Mutational analysis of a minibinder against a Lactobacillus PTS subunit IIA

The target, PTS sugar transporter subunit IIA from an unclassified Lactobacillus, is modelled with this sequence: MRMLLMSHGQMAQAALGSAELIMGKLDNVKAIGLNPDQGPEDLQKEAEEFLDQGTDKETVVAVDVLGGTPSNVVIRLFAKYPDIQVISGVNLPLIIEFANQSMMGQGLNKPQLIAMAKDGIVDVNAKLK

The starting design is a minibinder of 71 residues: SEAELQLAKKRLREVIQFAKLTAEGNLKLIQAAVDAGDFKTAARLKADHEDFVREAKALIEKMTKKVKSLQ

Predicted structure:
Amino acid sequence: MRMLLMSHGQMAQAALGSAELIMGKLDNVKAIGLNPDQGPEDLQKEAEEFLDQGTDKETVVAVDVLGGTPSNVVIRLFAKYPDIQVISGVNLPLIIEFANQSMMGQGLNKPQLIAMAKDGIVDVNAKLK
Amino acid sequence: SEAELQLAKKRLREVIQFAKLTAEGNLKLIQAAVDAGDFKTAARLKADHEDFVREAKALIEKMTKKVKSLQ
């Protein structure tokens, strides 16, 4: 199973770097960012280079937000690579859960991946009661 | 084949729905920029959205022709 992270700017690369600080290197995760002066074609080319490697059919593509250029590009990828699983939203718990599933070797559990990402954002003040 | 036709129809429906979700997201980002008084960003996001709509329509048209060719 593989993961492609796509963001405005360097958010995806930073999130992957943080996950790798915790988990060690994640060779099955790629981060690409839309830099200033880049257009959708630049981002699409980088994404296709990763997707065309063809090492695993279970591929998650996570964009930072619905809307904006990364999201606009993923529609093109979805049409060309019909097996990709698309998520909107990237955080450190998402990447850690993906790495855990990858190490367990049981295949992609997308509902659990999303649940763990959501559960990673908590109102700590509410839990102190 | 019938299997090819049904797969092409399914992919077309999915792309249409994904385009709608993305367009809704684009409009939310534009509105947030307007609410913040950042009209330069709002104008840029609107132009990006219009480019996206044009490109999505072209993709959907291509996929629609594929479906028709299999019927």

The site on the target comprises a loop, L66, G67 and G68, a helical stretch presenting T69, S71, N72, V74, I75, R76, F78 and A79, and the neighbouring P40, P82 and D83. The binder meets this surface with its first two helices. All structures and binding effects described here are computed, and none is measured. Each candidate is made from, and compared with, the best design so far, called the working design. Mutations are always in the binder, and target residues are identified as such.

1. What D48→E/E55→V does is boost predicted binding. Both positions lie in helix 2. D48 only grazes target T69 and N72, whereas the longer glutamate reaches T69 with a hydrogen bond. At position 55, a salt bridge to target R76 gives way to nonpolar contact with the same arginine. The new hydrogen bond is a plausible source of the gain, but this comparison cannot separate the two mutations. Both enter the working design.

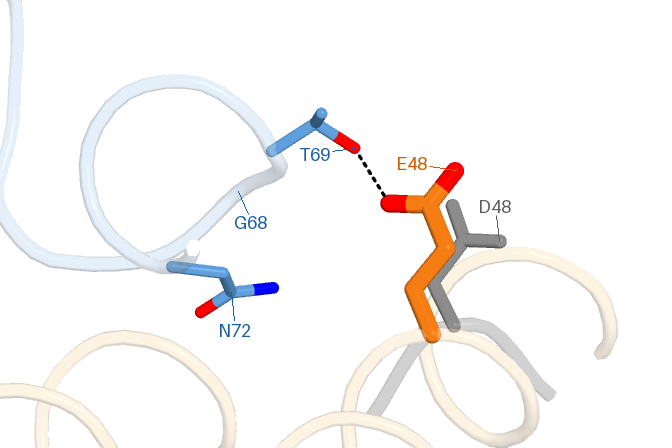
D48→E beside target G68, T69 and N72, with the old side chain in gray, the new one in orange and the target residues in blue. Here and below, any dashes link polar atoms that lie close in one sampled model; a bond that most other predictions lack is treated as absent in the text.

2. Modelled binding after E48→R deteriorates sharply. The glutamate's hydrogen bond to target T69 disappears, and the arginine makes only marginal contact with T69 and N72. A long, positively charged donor is probably a poor substitute where a carboxylate accepts a hydrogen bond. E48 is retained.

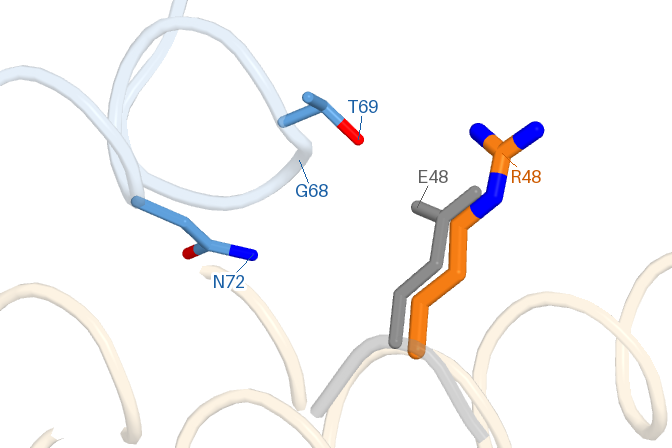
E48→R, shown with target G68, T69 and N72.

3. The N26→Y variant is expected to bind about as well as the working design. In helix 1, N26 touches target G67 and forms hydrogen bonds to the G68 backbone and to N72. Tyrosine keeps the backbone bond and lies against both glycines, but gives up N72. The broader contact with the loop may offset the lost polar interaction. With no clear gain, N26 stays.

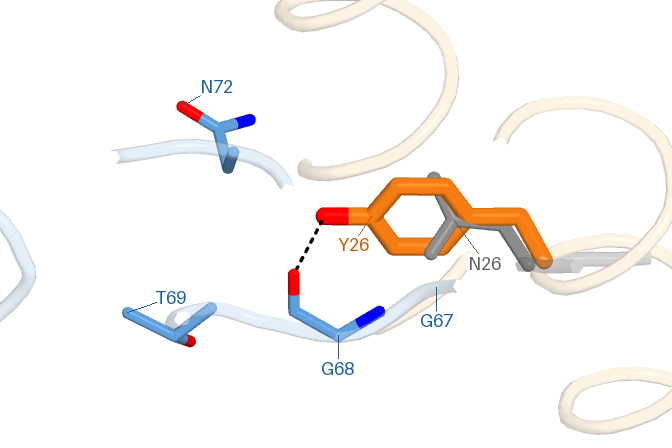
N26→Y near target G67, G68, T69 and N72.

4. The effect of G25→A is to strengthen predicted binding. Glycine at this helix 1 position scarcely reaches target L66 and G67, while the added methyl group rests against L66. Alanine also favors helical structure more than glycine does, so it may steady the helix as well as fill a gap. Elsewhere, binder R11 gains a salt bridge to target D83, and binder T22 a hydrogen bond to target S71. A25 is carried forward.

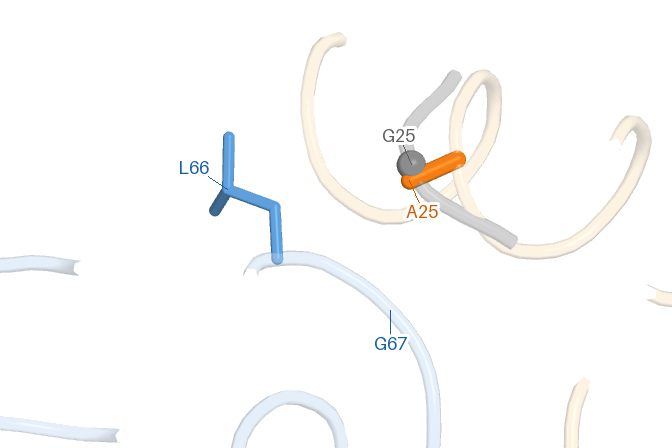
G25→A facing target L66 and G67.

5. Computed binding after D51→E weakens. The aspartate, in helix 2, forms a salt bridge with target R76. Glutamate loses that pairing and comes close to target E41, which carries the same charge. One extra methylene thus appears to move the carboxylate from an attractive setting to a repulsive one, and the mutation is discarded.

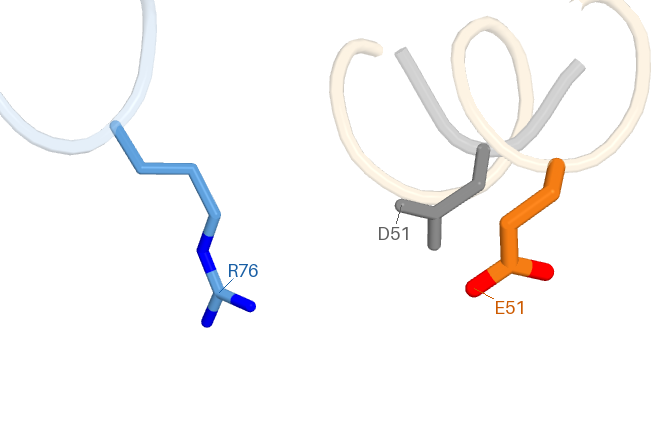
D51→E alongside target R76.

6. The F18→V variant is predicted to bind less tightly than the working design. From helix 1, the phenyl ring covers a hydrophobic patch formed by target V74, I75 and F78. Valine still meets I75 and F78 but no longer reaches V74, which suggests that it is too small to cover the patch. F18 remains in place.

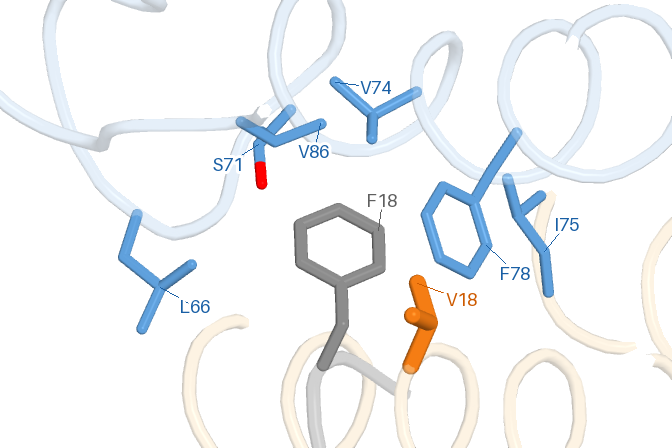
F18→V among target L66, S71, V74, I75, F78 and V86.

7. What L59→M does is reduce predicted binding. Leucine in helix 2 sits against target I75, F78 and A79. Methionine keeps I75 but exchanges the other two for R76. The branched side chain seems to fit this nonpolar corner better than a flexible, linear one of similar size, and the working design keeps L59.

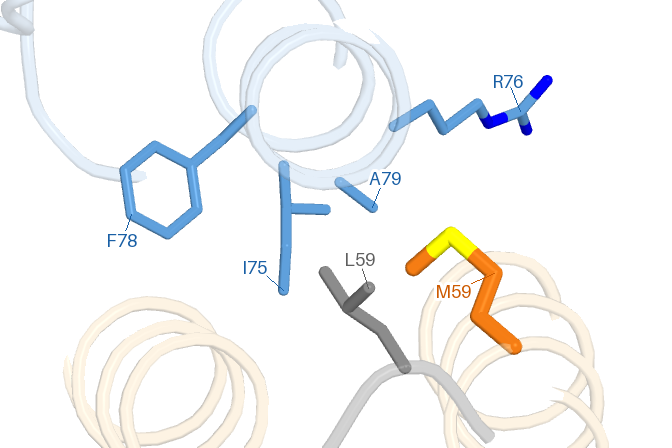
L59→M with target I75, R76, F78 and A79.

8. Modelled binding after E48→D falls steeply. Aspartate still forms a hydrogen bond to target T69, but loses the glutamate's contact with target P40. The binder's R11 salt bridge to target D83 and its T22 contacts with target S71 also disappear. Since the charge is unchanged, reach is the likely issue, and the shorter chain may satisfy T69 only at a cost elsewhere. E48 stays, and the result supports its part in the gain of candidate 1.

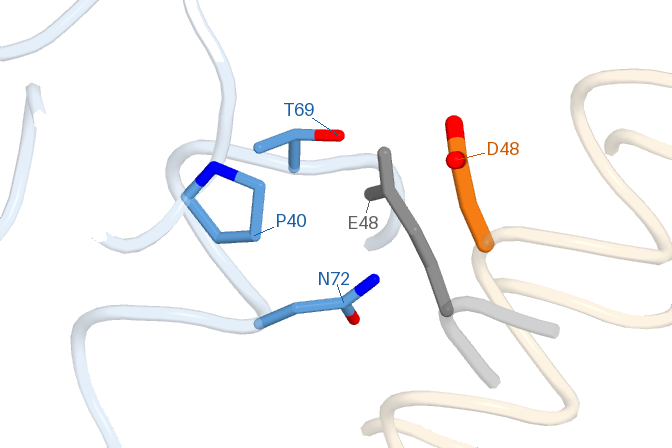
E48→D near target P40, T69 and N72.

9. The A25→L variant is expected to bind far less tightly than the working design. Leucine touches target L66 just as alanine does, and the interface even gains contacts elsewhere, so the contacts do not explain the decline. One possibility is that the space beside the loop admits a methyl group but takes a larger side chain only with strain. A25 is kept.

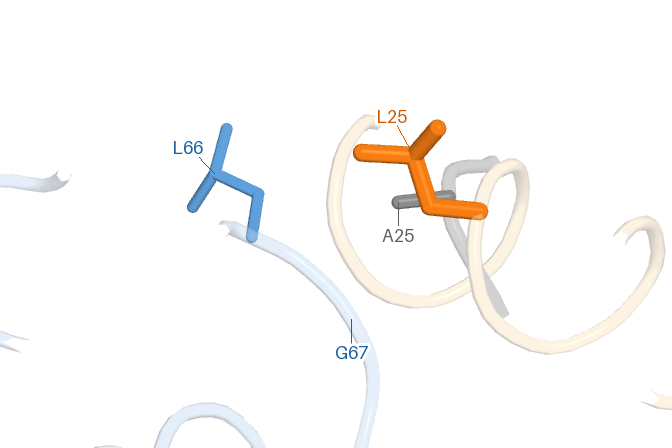
A25→L opposite target L66 and G67.

10. The effect of A25→I is to lower predicted binding. Isoleucine extends the contact from target L66 to G67, while binder R11 loses its bridge to target D83 and binder T22 fits less closely against target S71. The penalty is smaller than for leucine, but both results point to limited room at this position. The working design again retains alanine.

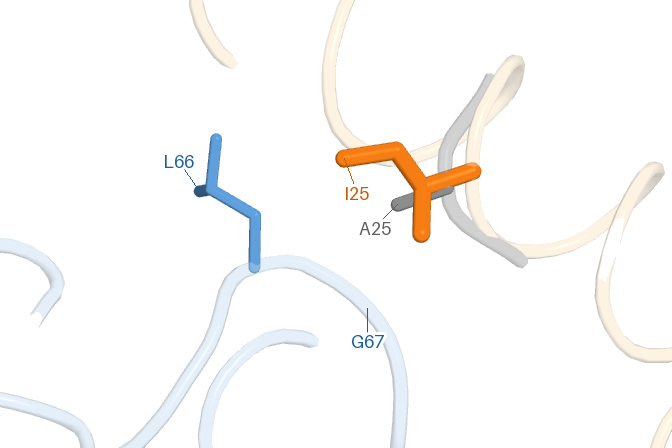
A25→I beside target L66 and G67.

11. Computed binding after T22→N improves. In helix 1, threonine contacts and hydrogen bonds to target S71. Asparagine preserves this and adds hydrogen bonds to target N72 and the backbone of G67. Its amide can both donate and accept, which probably suits the polar junction between the target's loop and helix. Binder E48 also gains a hydrogen bond to N72, although binder N26 loses its bond to the target G68 backbone. N22 joins the working design.

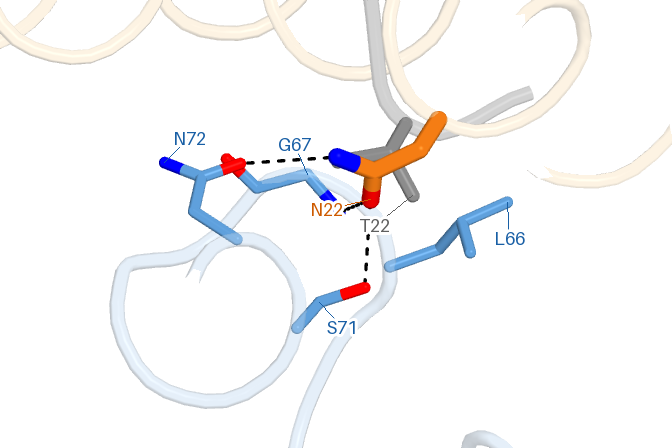
T22→N with target L66, G67, S71 and N72.

12. The F18→M variant is predicted to bind much less tightly than the working design. Methionine reaches the same target residues as phenylalanine, V74, I75 and F78, so the partners alone do not account for the loss. Nearby, binder N22 loses its hydrogen bond to the target G67 backbone. Together with the valine result, this suggests that the patch needs the broad, rigid face of the ring, and F18 is preserved.

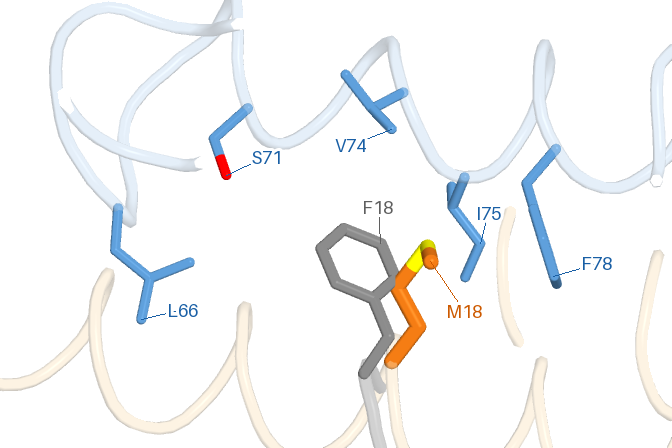
F18→M among target L66, S71, V74, I75 and F78.

13. What V55→E does is raise predicted binding. Valine makes nonpolar contact with target I75 and R76, whereas glutamate lies along R76 and forms a salt bridge with it. Binder D51 gives up its own bridge to that arginine, and an unfavorable approach between it and binder R54 is relieved. Position 55 appears to be the better place from which to pair this charge. E55, the starting residue, returns to the working design, which suggests that the valine of candidate 1 was merely carried along with E48.

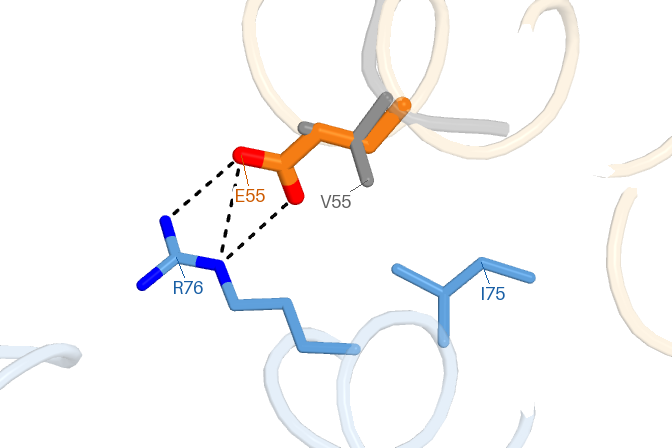
V55→E next to target I75 and R76.

14. Modelled binding after E48→K deteriorates markedly. Glutamate now rests against target T69 and hydrogen bonds to both T69 and N72, while lysine keeps only the bond to T69. As with arginine, a positive group that can only donate hydrogen bonds seems unable to stand in for the carboxylate. The mutation is not adopted.

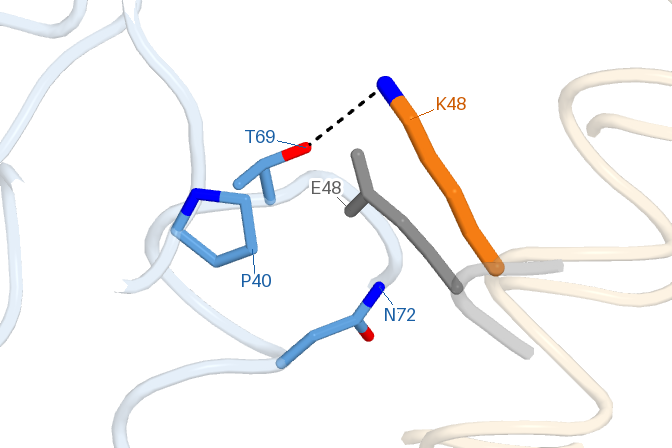
E48→K shown with target P40, T69 and N72.

15. The A56→V variant is expected to bind far more weakly than the working design. Alanine in helix 2 sits snugly against target I75, yet the larger valine hardly meets it. Binder N26 loses its hydrogen bonds to target N72 and the G67 backbone, and binder R11 its bridge to target D83. The added bulk probably displaces the binder from its seat. A56 is retained.

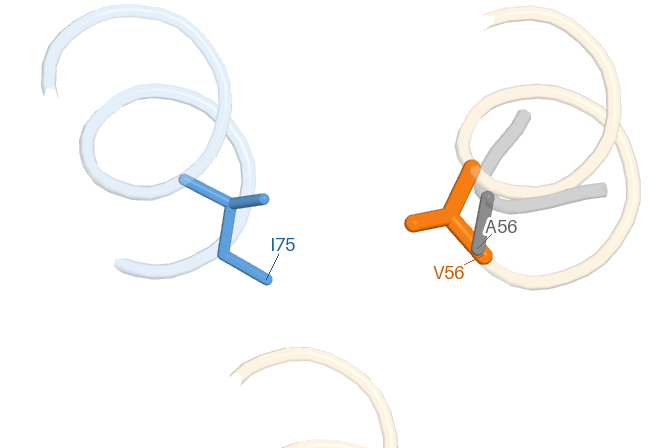
A56→V near target I75, with the old binder laid onto the new pose.

16. The effect of R11→D/E55→M is to reduce predicted binding. R11, in helix 1, touches target P82 and pairs with D83, whereas aspartate makes no lasting contact with the target. Methionine at 55 lies against target I75 and R76 but cannot form a salt bridge. Each mutation removes a charge pair, so either or both could be responsible, and neither is kept.

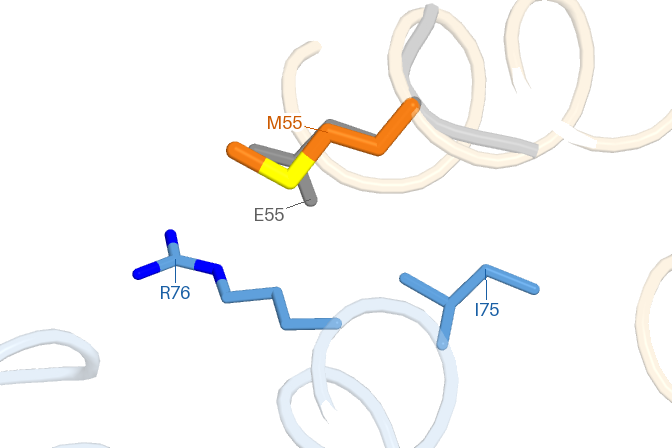
The E55→M mutation with target I75 and R76.

17. Computed binding after A56→I drops substantially. Like valine, isoleucine turns alanine's close contact with target I75 into a glancing one, and the same N26 hydrogen bonds and R11 salt bridge are lost from the binder. The agreement between these β-branched residues supports the inference that position 56 must stay small. Alanine remains.

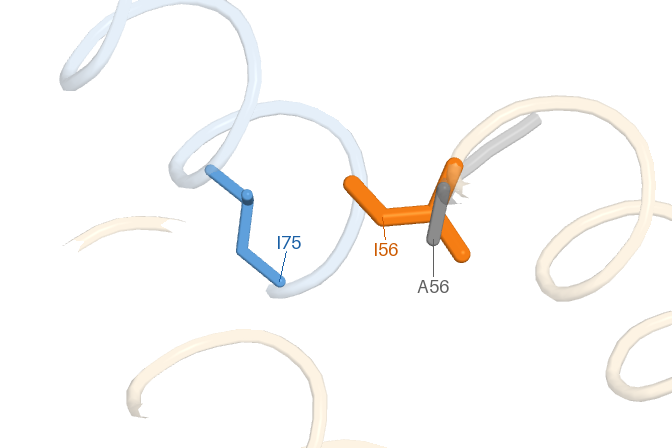
A56→I near target I75, with the old binder superimposed on the new pose.

18. The R11→V variant is predicted to bind far less tightly than the working design. Valine preserves the contact with target P82 but cannot pair with D83, and across the interface binder E48 loses its hydrogen bond to target N72. The long, positive side chain may help anchor this end of the binder, although the contacts do not explain why this loss exceeds that of R11→D/E55→M. R11 is kept.

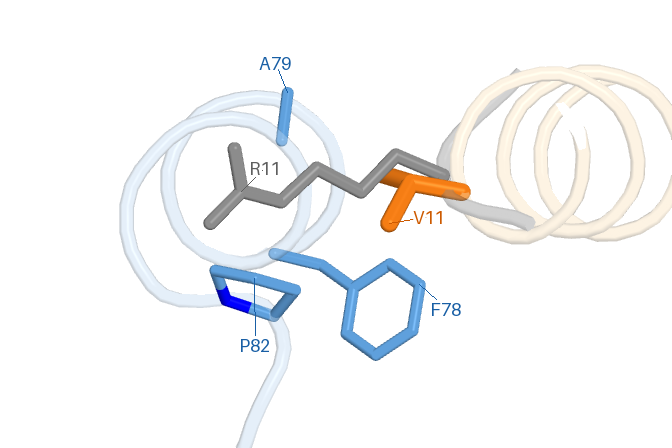
R11→V with target F78, A79 and P82.

The best design overall is candidate 13, which differs from the start by T22→N/G25→A/D48→E. It is predicted to bind far better than the starting design, and its interface is modelled with confidence.

Its sequence is: SEAELQLAKKRLREVIQFAKLNAEANLKLIQAAVDAGDFKTAARLKAEHEDFVREAKALIEKMTKKVKSLQ

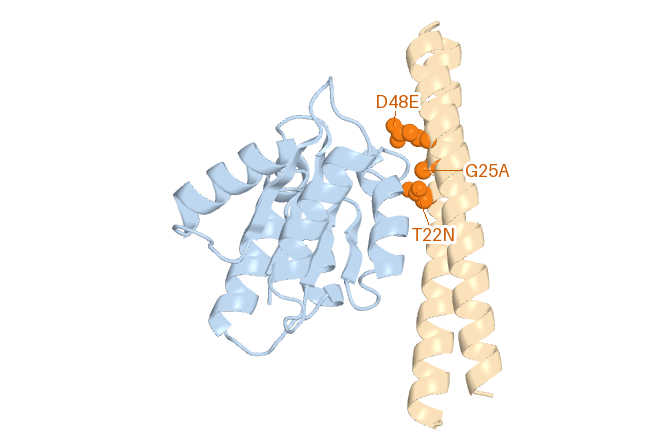
The final complex, with the target in pale blue, the binder in pale orange and the side chains that differ from the start as orange spheres.

The predictions favor a binder that combines a fitted hydrophobic center with polar side chains of the right reach. Target V74, I75 and F78 are best covered by an aromatic ring at binder position 18, with leucine at 59 extending the contact to target A79. Binder F52 and L29 also contribute contacts, but are not varied. Alanine is preferred at 25, against target L66, and at 56, against target I75.

Around target G67, T69, S71 and N72, the models favor asparagine at binder position 22 and glutamate at 48, while 26 accepts either asparagine or tyrosine. The charged edge of the site calls for glutamate at 55 opposite target R76 and arginine at 11 opposite target D83. The changes to avoid, on these predictions, are a shorter or positive side chain at 48, added bulk at 25 or 56, loss of the ring at 18 or of the arginine at 11, methionine at 59, and a longer acid at 51 that approaches target E41.